The target is the HicB-like antitoxin of toxin-antitoxin system domain-containing protein.

Target sequence: MKKAFRYNIIFRPEPEGGFTAIIPSLPGCVTHGRNLLEAKRMATDAIEGYIASLEKHKEPIPNDEENFFASVEVKSIHVHG

Starting antibody Fv, numbered sequentially along each chain: VH: QVQLQESGPGLVKPSETLSLTCTVSGFSDPFQIIHWVRQAPGKGLEWLGVIDTDGDKFYNTPFTSRLTISVDTSKNQFSLKLSSVTAADTAVYYCARESGNSFDHWGQGTLVTVSS VL: EIVLTQSPDFQSVTPKEKVTITCRASQSVENQLHWYQQKPDQSPKLLIKHASTLHSGIPSRFSGSGSGTDFTLTINSLEAEDAATYYCQQTLELPVTFGQGTKLEIK

Folding the sequences together gives this model.
Amino acid sequence: MKKAFRYNIIFRPEPEGGFTAIIPSLPGCVTHGRNLLEAKRMATDAIEGYIASLEKHKEPIPNDEENFFASVEVKSIHVHG
Amino acid sequence: QVQLQESGPGLVKPSETLSLTCTVSGFSDPFQIIHWVRQAPGKGLEWLGVIDTDGDKFYNTPFTSRLTISVDTSKNQFSLKLSSVTAADTAVYYCARESGNSFDHWGQGTLVTVSS
Amino acid sequence: EIVLTQSPDFQSVTPKEKVTITCRASQSVENQLHWYQQKPDQSPKLLIKHASTLHSGIPSRFSGSGSGTDFTLTINSLEAEDAATYYCQQTLELPVTFGQGTKLEIK
């Protein structure tokens, strides 16, 4: 069986609208879309181009297959002055 | 084996709703981005809209009031409904998969004729 | 919406000659310009993606060039089986748009 390559994407909503897509395991792989669907489409293309460049230059190819996300909530400090 | 297959009635009466299904199989990635494109006889390609497996979608502007695109992930099926059809909606309807921002796989198409 | 204009609309060509088809976008599409071939009664088939990348299984006589607004599809030695209609497509922005098509016939 071929090994699966998966990449996690962080989508950041922008104040002016749209989303920035960031792929943490691929440094510098960042794209933008005017909505979530467009951001997903652009991210997929950017990942493929990034990997193709790594292959061409014989660099190690990261893989997020075993990585996962979790979230924790922390208590904020008092910021009123 | 990777396949996209359009299905639905070949004949629809004016003012009724055209309803089509695209069944997607053979892809190892559960996430898909599926586009609908139509082609009137002897004419060029007309893009209708797009949906992904999460249900996020975008419709071409002329169709926003009549078009509904949906997905049933349990069946790997993507559906299209176009309401209030006229003879101008007679066309071959295709579904196509987006990968790397190009459409690398297309269904074989299904002709829908709008006639009394 | 981004308008794609192909040229010519129609071309009659002798086998083994070079064919050039152009696509002009109304605004920059970067490299998000793709080429499709459609034979009668068939679905479109992807030939070139990202302006210049040959899709898997496509003969090397097909090539693409350009970026931004001006793009070219070239068939370096035309074969009889290349008689078809050719479409350019941009996917940088929604709505996705296609050129009007170029019909290629054999003399």

Every structure and binding outcome described here comes from prediction, and none has been measured.

The first design carries heavy-chain G100Y, in CDR-H3, and is expected to reduce affinity. Gly100 only grazes the target's helical residues Thr44, Asp45 and Glu48, and with tyrosine the complex cannot be placed reliably. An aromatic ring probably needs more room than this spot offers. The starting sequence remains the working design.

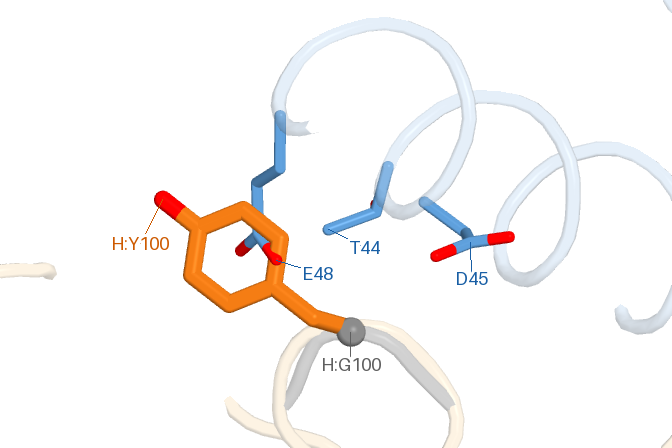
Heavy-chain G100Y laid onto the earlier pose, with the old residue in gray, the new one in orange and target Thr44, Asp45 and Glu48 in blue. Throughout, dashed lines are the polar contacts of just the one model drawn; the text follows the consensus of the predictions, so the two can differ.

Next door, heavy-chain S99H leaves predicted affinity about the same. Ser99 brushes target Glu48, whereas histidine finds no consistent partner and the antibody adopts a different pose. Neither side chain appears to contribute much, and serine stays.

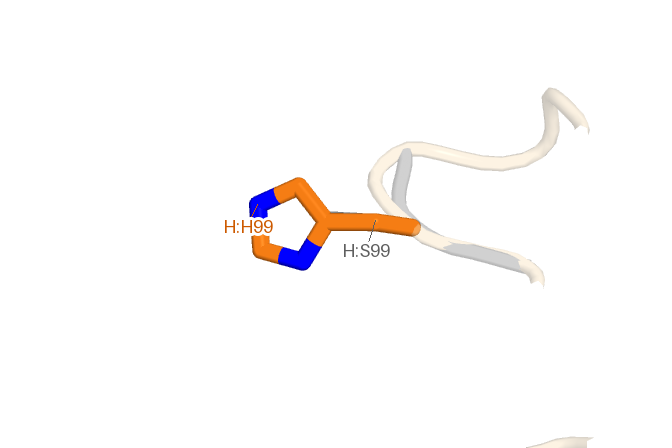
Heavy-chain S99H, with the old binder laid onto the new pose and no target residue near enough to draw.

Light-chain L94V, in CDR-L3, is expected to reduce affinity. Leu94 rests against target Leu37, and the valine design yields no dependable pose. Valine is also hydrophobic, but it is shorter and branches nearer the backbone, so it may fail to reach the target. Leucine is retained.

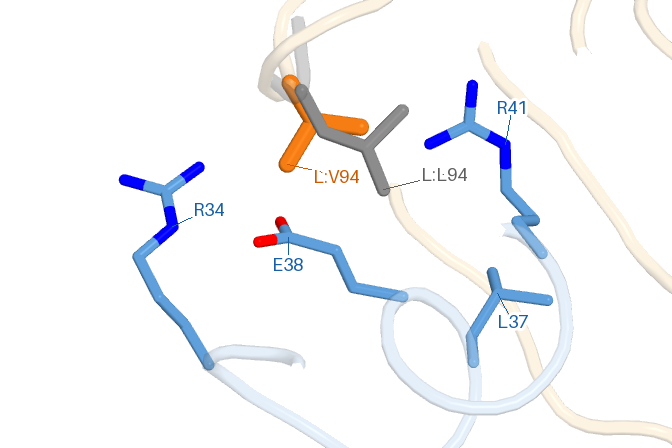
Light-chain L94V laid onto the earlier pose, beside target Arg34, Leu37, Glu38 and Arg41.

Heavy-chain N101L, in CDR-H3, is expected to enhance affinity. Asn101 hydrogen-bonds to the backbone of target Arg41 and lies against Asp45. Leucine gives up that bond and packs against both residues. Charged side chains have nonpolar stems, and covering these may be worth more here than the polar contact. The edit enters the working design.

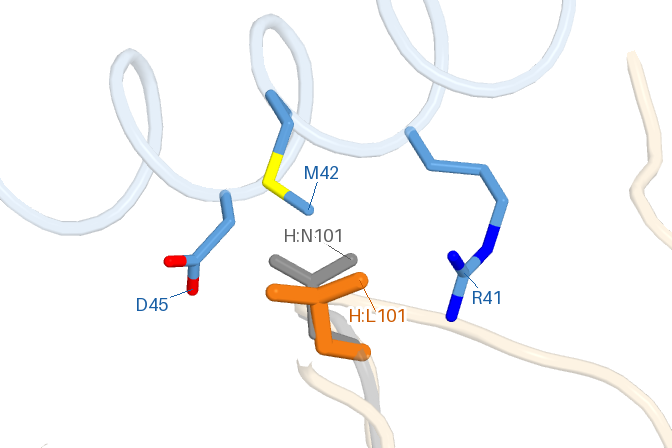
Heavy-chain N101L with target Arg41, Met42 and Asp45.

Adding heavy-chain G100A is predicted to enhance affinity further. Where glycine only skims the helix, alanine packs against target Asp45 and Glu48 and makes a backbone hydrogen bond to Thr44. A methyl group seems to fill a small gap and may steady the loop, outweighing the loss of a hydrogen bond that heavy-chain Ser99 makes to target Glu48 in the preceding design. The working design now carries G100A+N101L.

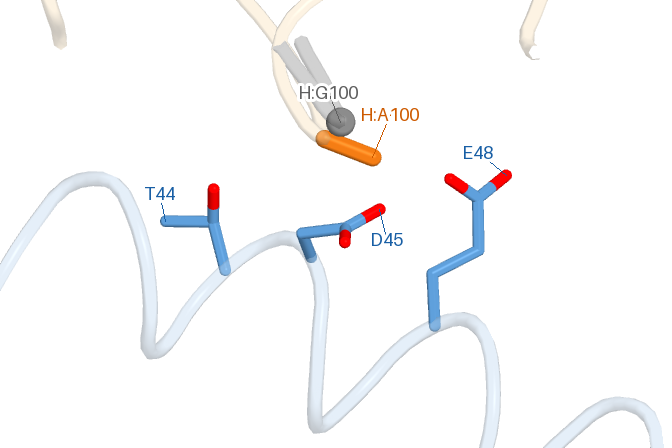
Heavy-chain G100A with target Thr44, Asp45 and Glu48.

At the same position, heavy-chain A100T is expected to reduce affinity sharply. Threonine still lies against target Asp45 and Glu48, but the backbone bond to Thr44 disappears. Light-chain Lys49 also loses its salt bridge to target Glu48, and light-chain His50 its hydrogen bond to target Asp45. The branched side chain may push the helix away from the light chain. Alanine stays.

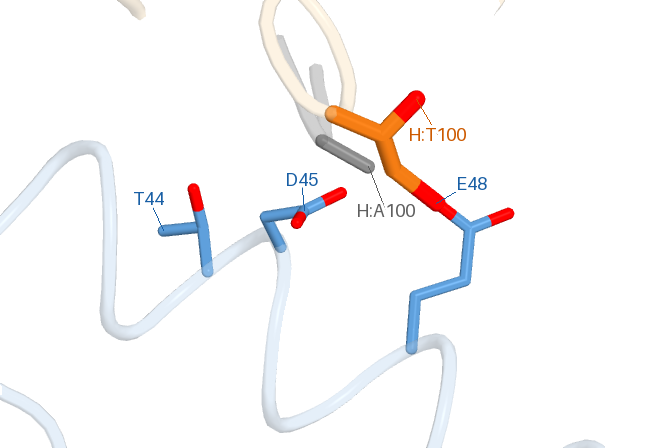
Heavy-chain A100T with target Thr44, Asp45 and Glu48.

With heavy-chain A100Q, expected affinity is again greatly reduced. Glutamine packs against target Glu48 and forms a backbone hydrogen bond to it, abandoning alanine's contacts with Thr44 and Asp45. Light-chain Gln32 and His50 lose their bonds to target Asp45, and light-chain Lys49 its bridge to Glu48. Together with tyrosine and threonine, this suggests that the site holds a methyl group and little more. The edit is dropped.

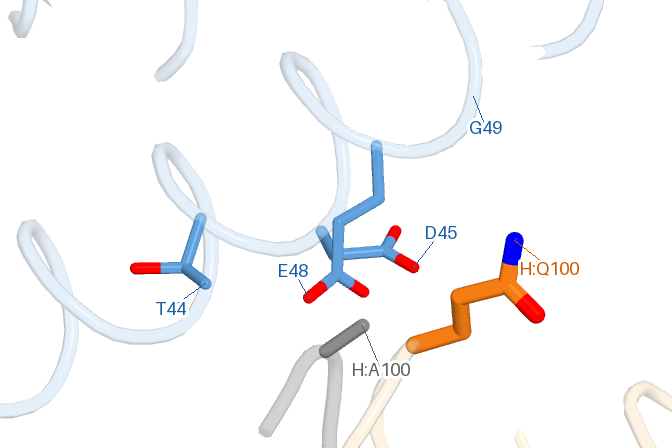
Heavy-chain A100Q with target Thr44, Asp45, Glu48 and Gly49.

In CDR-H2, heavy-chain F58E is expected to enhance affinity. Phe58 has only glancing contact with target Leu37, and glutamate is similarly marginal beside Asn35 and Leu37, so the contacts do not explain the gain. A polar, acidic group may simply suit the edge of a site with several basic residues. The working design becomes heavy-chain F58E+G100A+N101L.

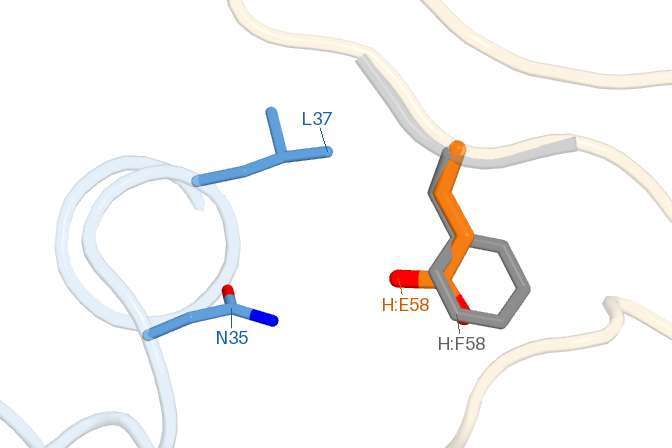
Heavy-chain F58E with target Asn35 and Leu37.

Heavy-chain V50F, also in CDR-H2, brings a large reduction in predicted affinity. Val50 just reaches target Leu37, and phenylalanine leaves the complex without a trustworthy pose. A faint contact need not mean spare room, and the ring may crowd either the target or the surrounding loops. Valine is kept.

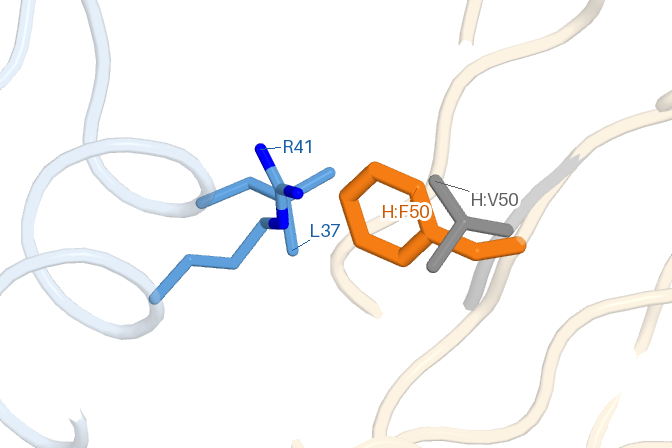
Heavy-chain V50F laid onto the earlier pose, beside target Leu37 and Arg41.

The design with heavy-chain V50Y is also expected to have much lower affinity. Valine's light touch on target Leu37 again gives way to an uncertain pose. The hydroxyl offers no rescue, which points to ring size as the shared problem. The working design is unchanged.

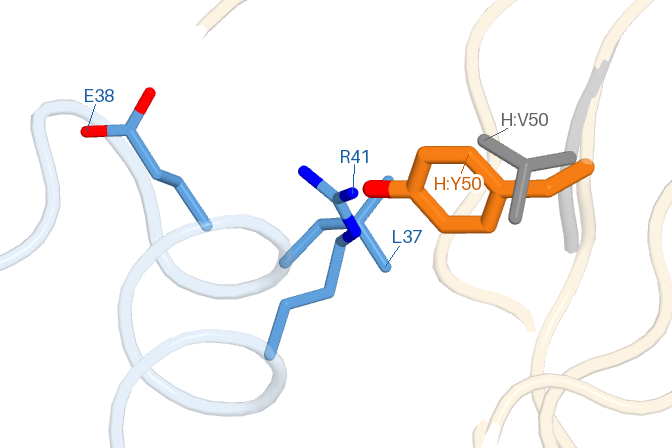
Heavy-chain V50Y laid onto the earlier pose, beside target Leu37, Glu38 and Arg41.

Light-chain E93S, in CDR-L3, is expected to have little effect on affinity. Glu93 forms a salt bridge with target Arg34 in the starting complex but hardly meets it in the working design. Serine has no lasting target contact, and heavy-chain Leu101 loses its packing against target Met42. The charge at this position appears dispensable, though the edit is not carried forward.

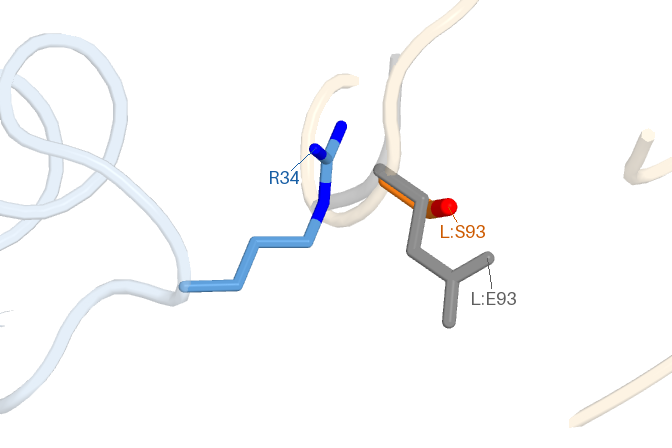
Light-chain E93S with target Arg34.

For heavy-chain D54S, in CDR-H2, predicted affinity is essentially unchanged. The salt bridge from Asp54 to target Lys40 becomes a hydrogen bond from serine. Heavy-chain Asp52 and Asp56 also pair with that lysine in the working design, which may be why a neutral polar partner suffices. Asp54 stays.

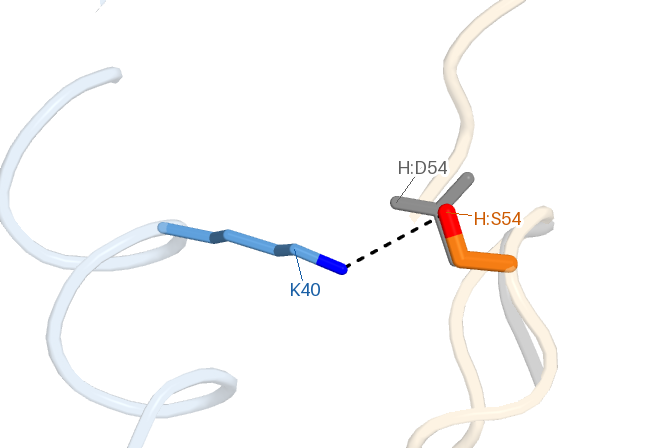
Heavy-chain D54S with target Lys40.

In the same loop, heavy-chain D52Y is expected to reduce affinity severely. Asp52 both packs against target Leu37 and forms a salt bridge with Lys40, while the tyrosine design has no reliable pose. The edit removes a charge and adds bulk at once, so either could be responsible. It is set aside.

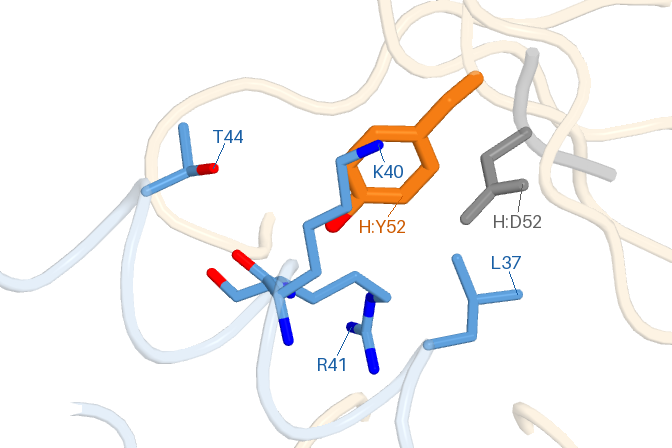
Heavy-chain D52Y with target Leu37, Lys40, Arg41 and Thr44.

Light-chain L94D produces a steep fall in expected affinity. In the working design, Leu94 lies against target Arg41. Aspartate forms a salt bridge with that arginine but sits near the like charge of target Glu38. Light-chain Thr91 loses its backbone bond to target Arg41 and light-chain Lys49 its bridge to Glu48, although heavy-chain Glu58 gains a hydrogen bond to target Asn35. Repulsion and lost contacts seem to outweigh the new bonds, and as with valine, a shorter side chain may fit poorly. Leucine remains.

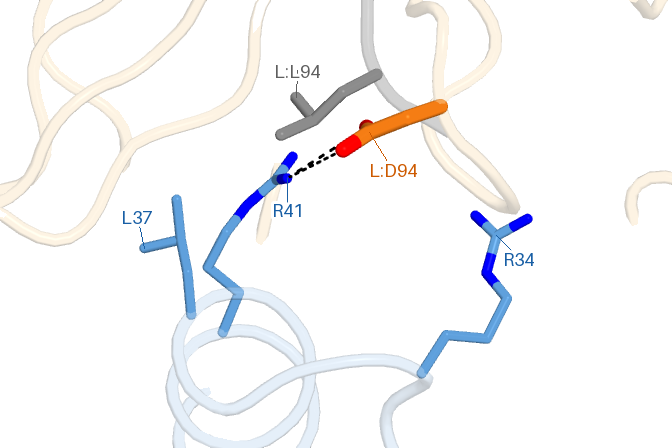
Light-chain L94D with target Arg34, Leu37 and Arg41.

Heavy-chain L101N restores the starting residue and is expected to reduce affinity. Asparagine regains the hydrogen bond to the backbone of target Arg41 and keeps contact with Asp45, but forfeits leucine's packing against Arg41 and Met42. The apparent preference for nonpolar coverage thus holds with F58E+G100A present, and Leu101 is retained.

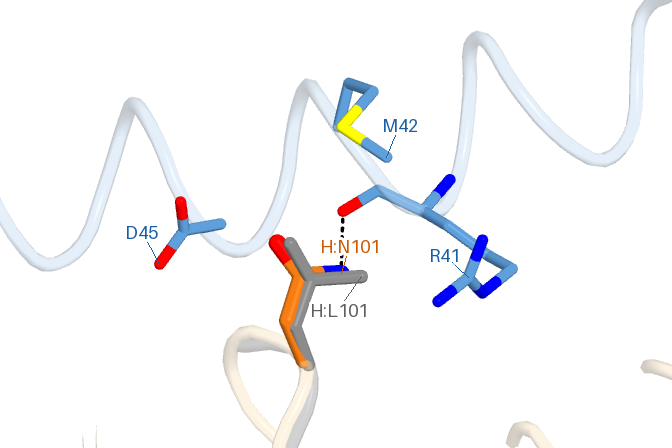
Heavy-chain L101N with target Arg41, Met42 and Asp45.

The best design overall is heavy-chain F58E+G100A+N101L, with the light chain unchanged. These edits are expected to enhance affinity greatly over the start, and the interface is predicted with moderate confidence.

Final sequence: VH: QVQLQESGPGLVKPSETLSLTCTVSGFSDPFQIIHWVRQAPGKGLEWLGVIDTDGDKEYNTPFTSRLTISVDTSKNQFSLKLSSVTAADTAVYYCARESALSFDHWGQGTLVTVSS VL: EIVLTQSPDFQSVTPKEKVTITCRASQSVENQLHWYQQKPDQSPKLLIKHASTLHSGIPSRFSGSGSGTDFTLTINSLEAEDAATYYCQQTLELPVTFGQGTKLEIK

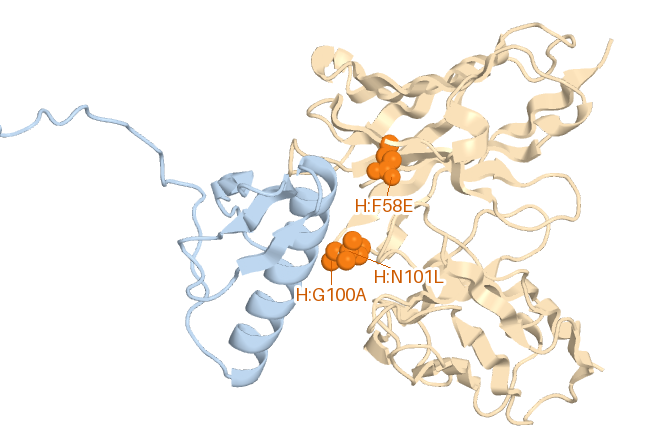
The whole final complex, with the target in pale blue, the binder in pale orange and the side chains of heavy-chain F58E+G100A+N101L as orange spheres.

The predictions favor a binder that matches the changing charge along the target helix from Leu37 to Glu48. At the basic end, heavy-chain Asp52, Asp54 and Asp56 pair with target Lys40 while heavy-chain Phe31 packs against it. Target Arg41 takes a salt bridge from heavy-chain Glu98, a backbone hydrogen bond from light-chain Thr91, and nonpolar cover from heavy-chain Ile33 and Leu101 and light-chain Leu94. At the acidic end, light-chain Gln32 and His50 hydrogen-bond to target Asp45, and the light-chain framework residue Lys49 pairs with target Glu48.

Within that arrangement, the favored side chains are leucine at heavy-chain 101 and light-chain 94, alanine at heavy-chain 100 and, for less clear reasons, glutamate at heavy-chain 58. Serine is tolerated at heavy-chain 54 and light-chain 93. The predictions argue against aromatic rings at heavy-chain 50 and 52, residues larger than alanine at heavy-chain 100, and a shorter or acidic side chain at light-chain 94, even one that gains a salt bridge.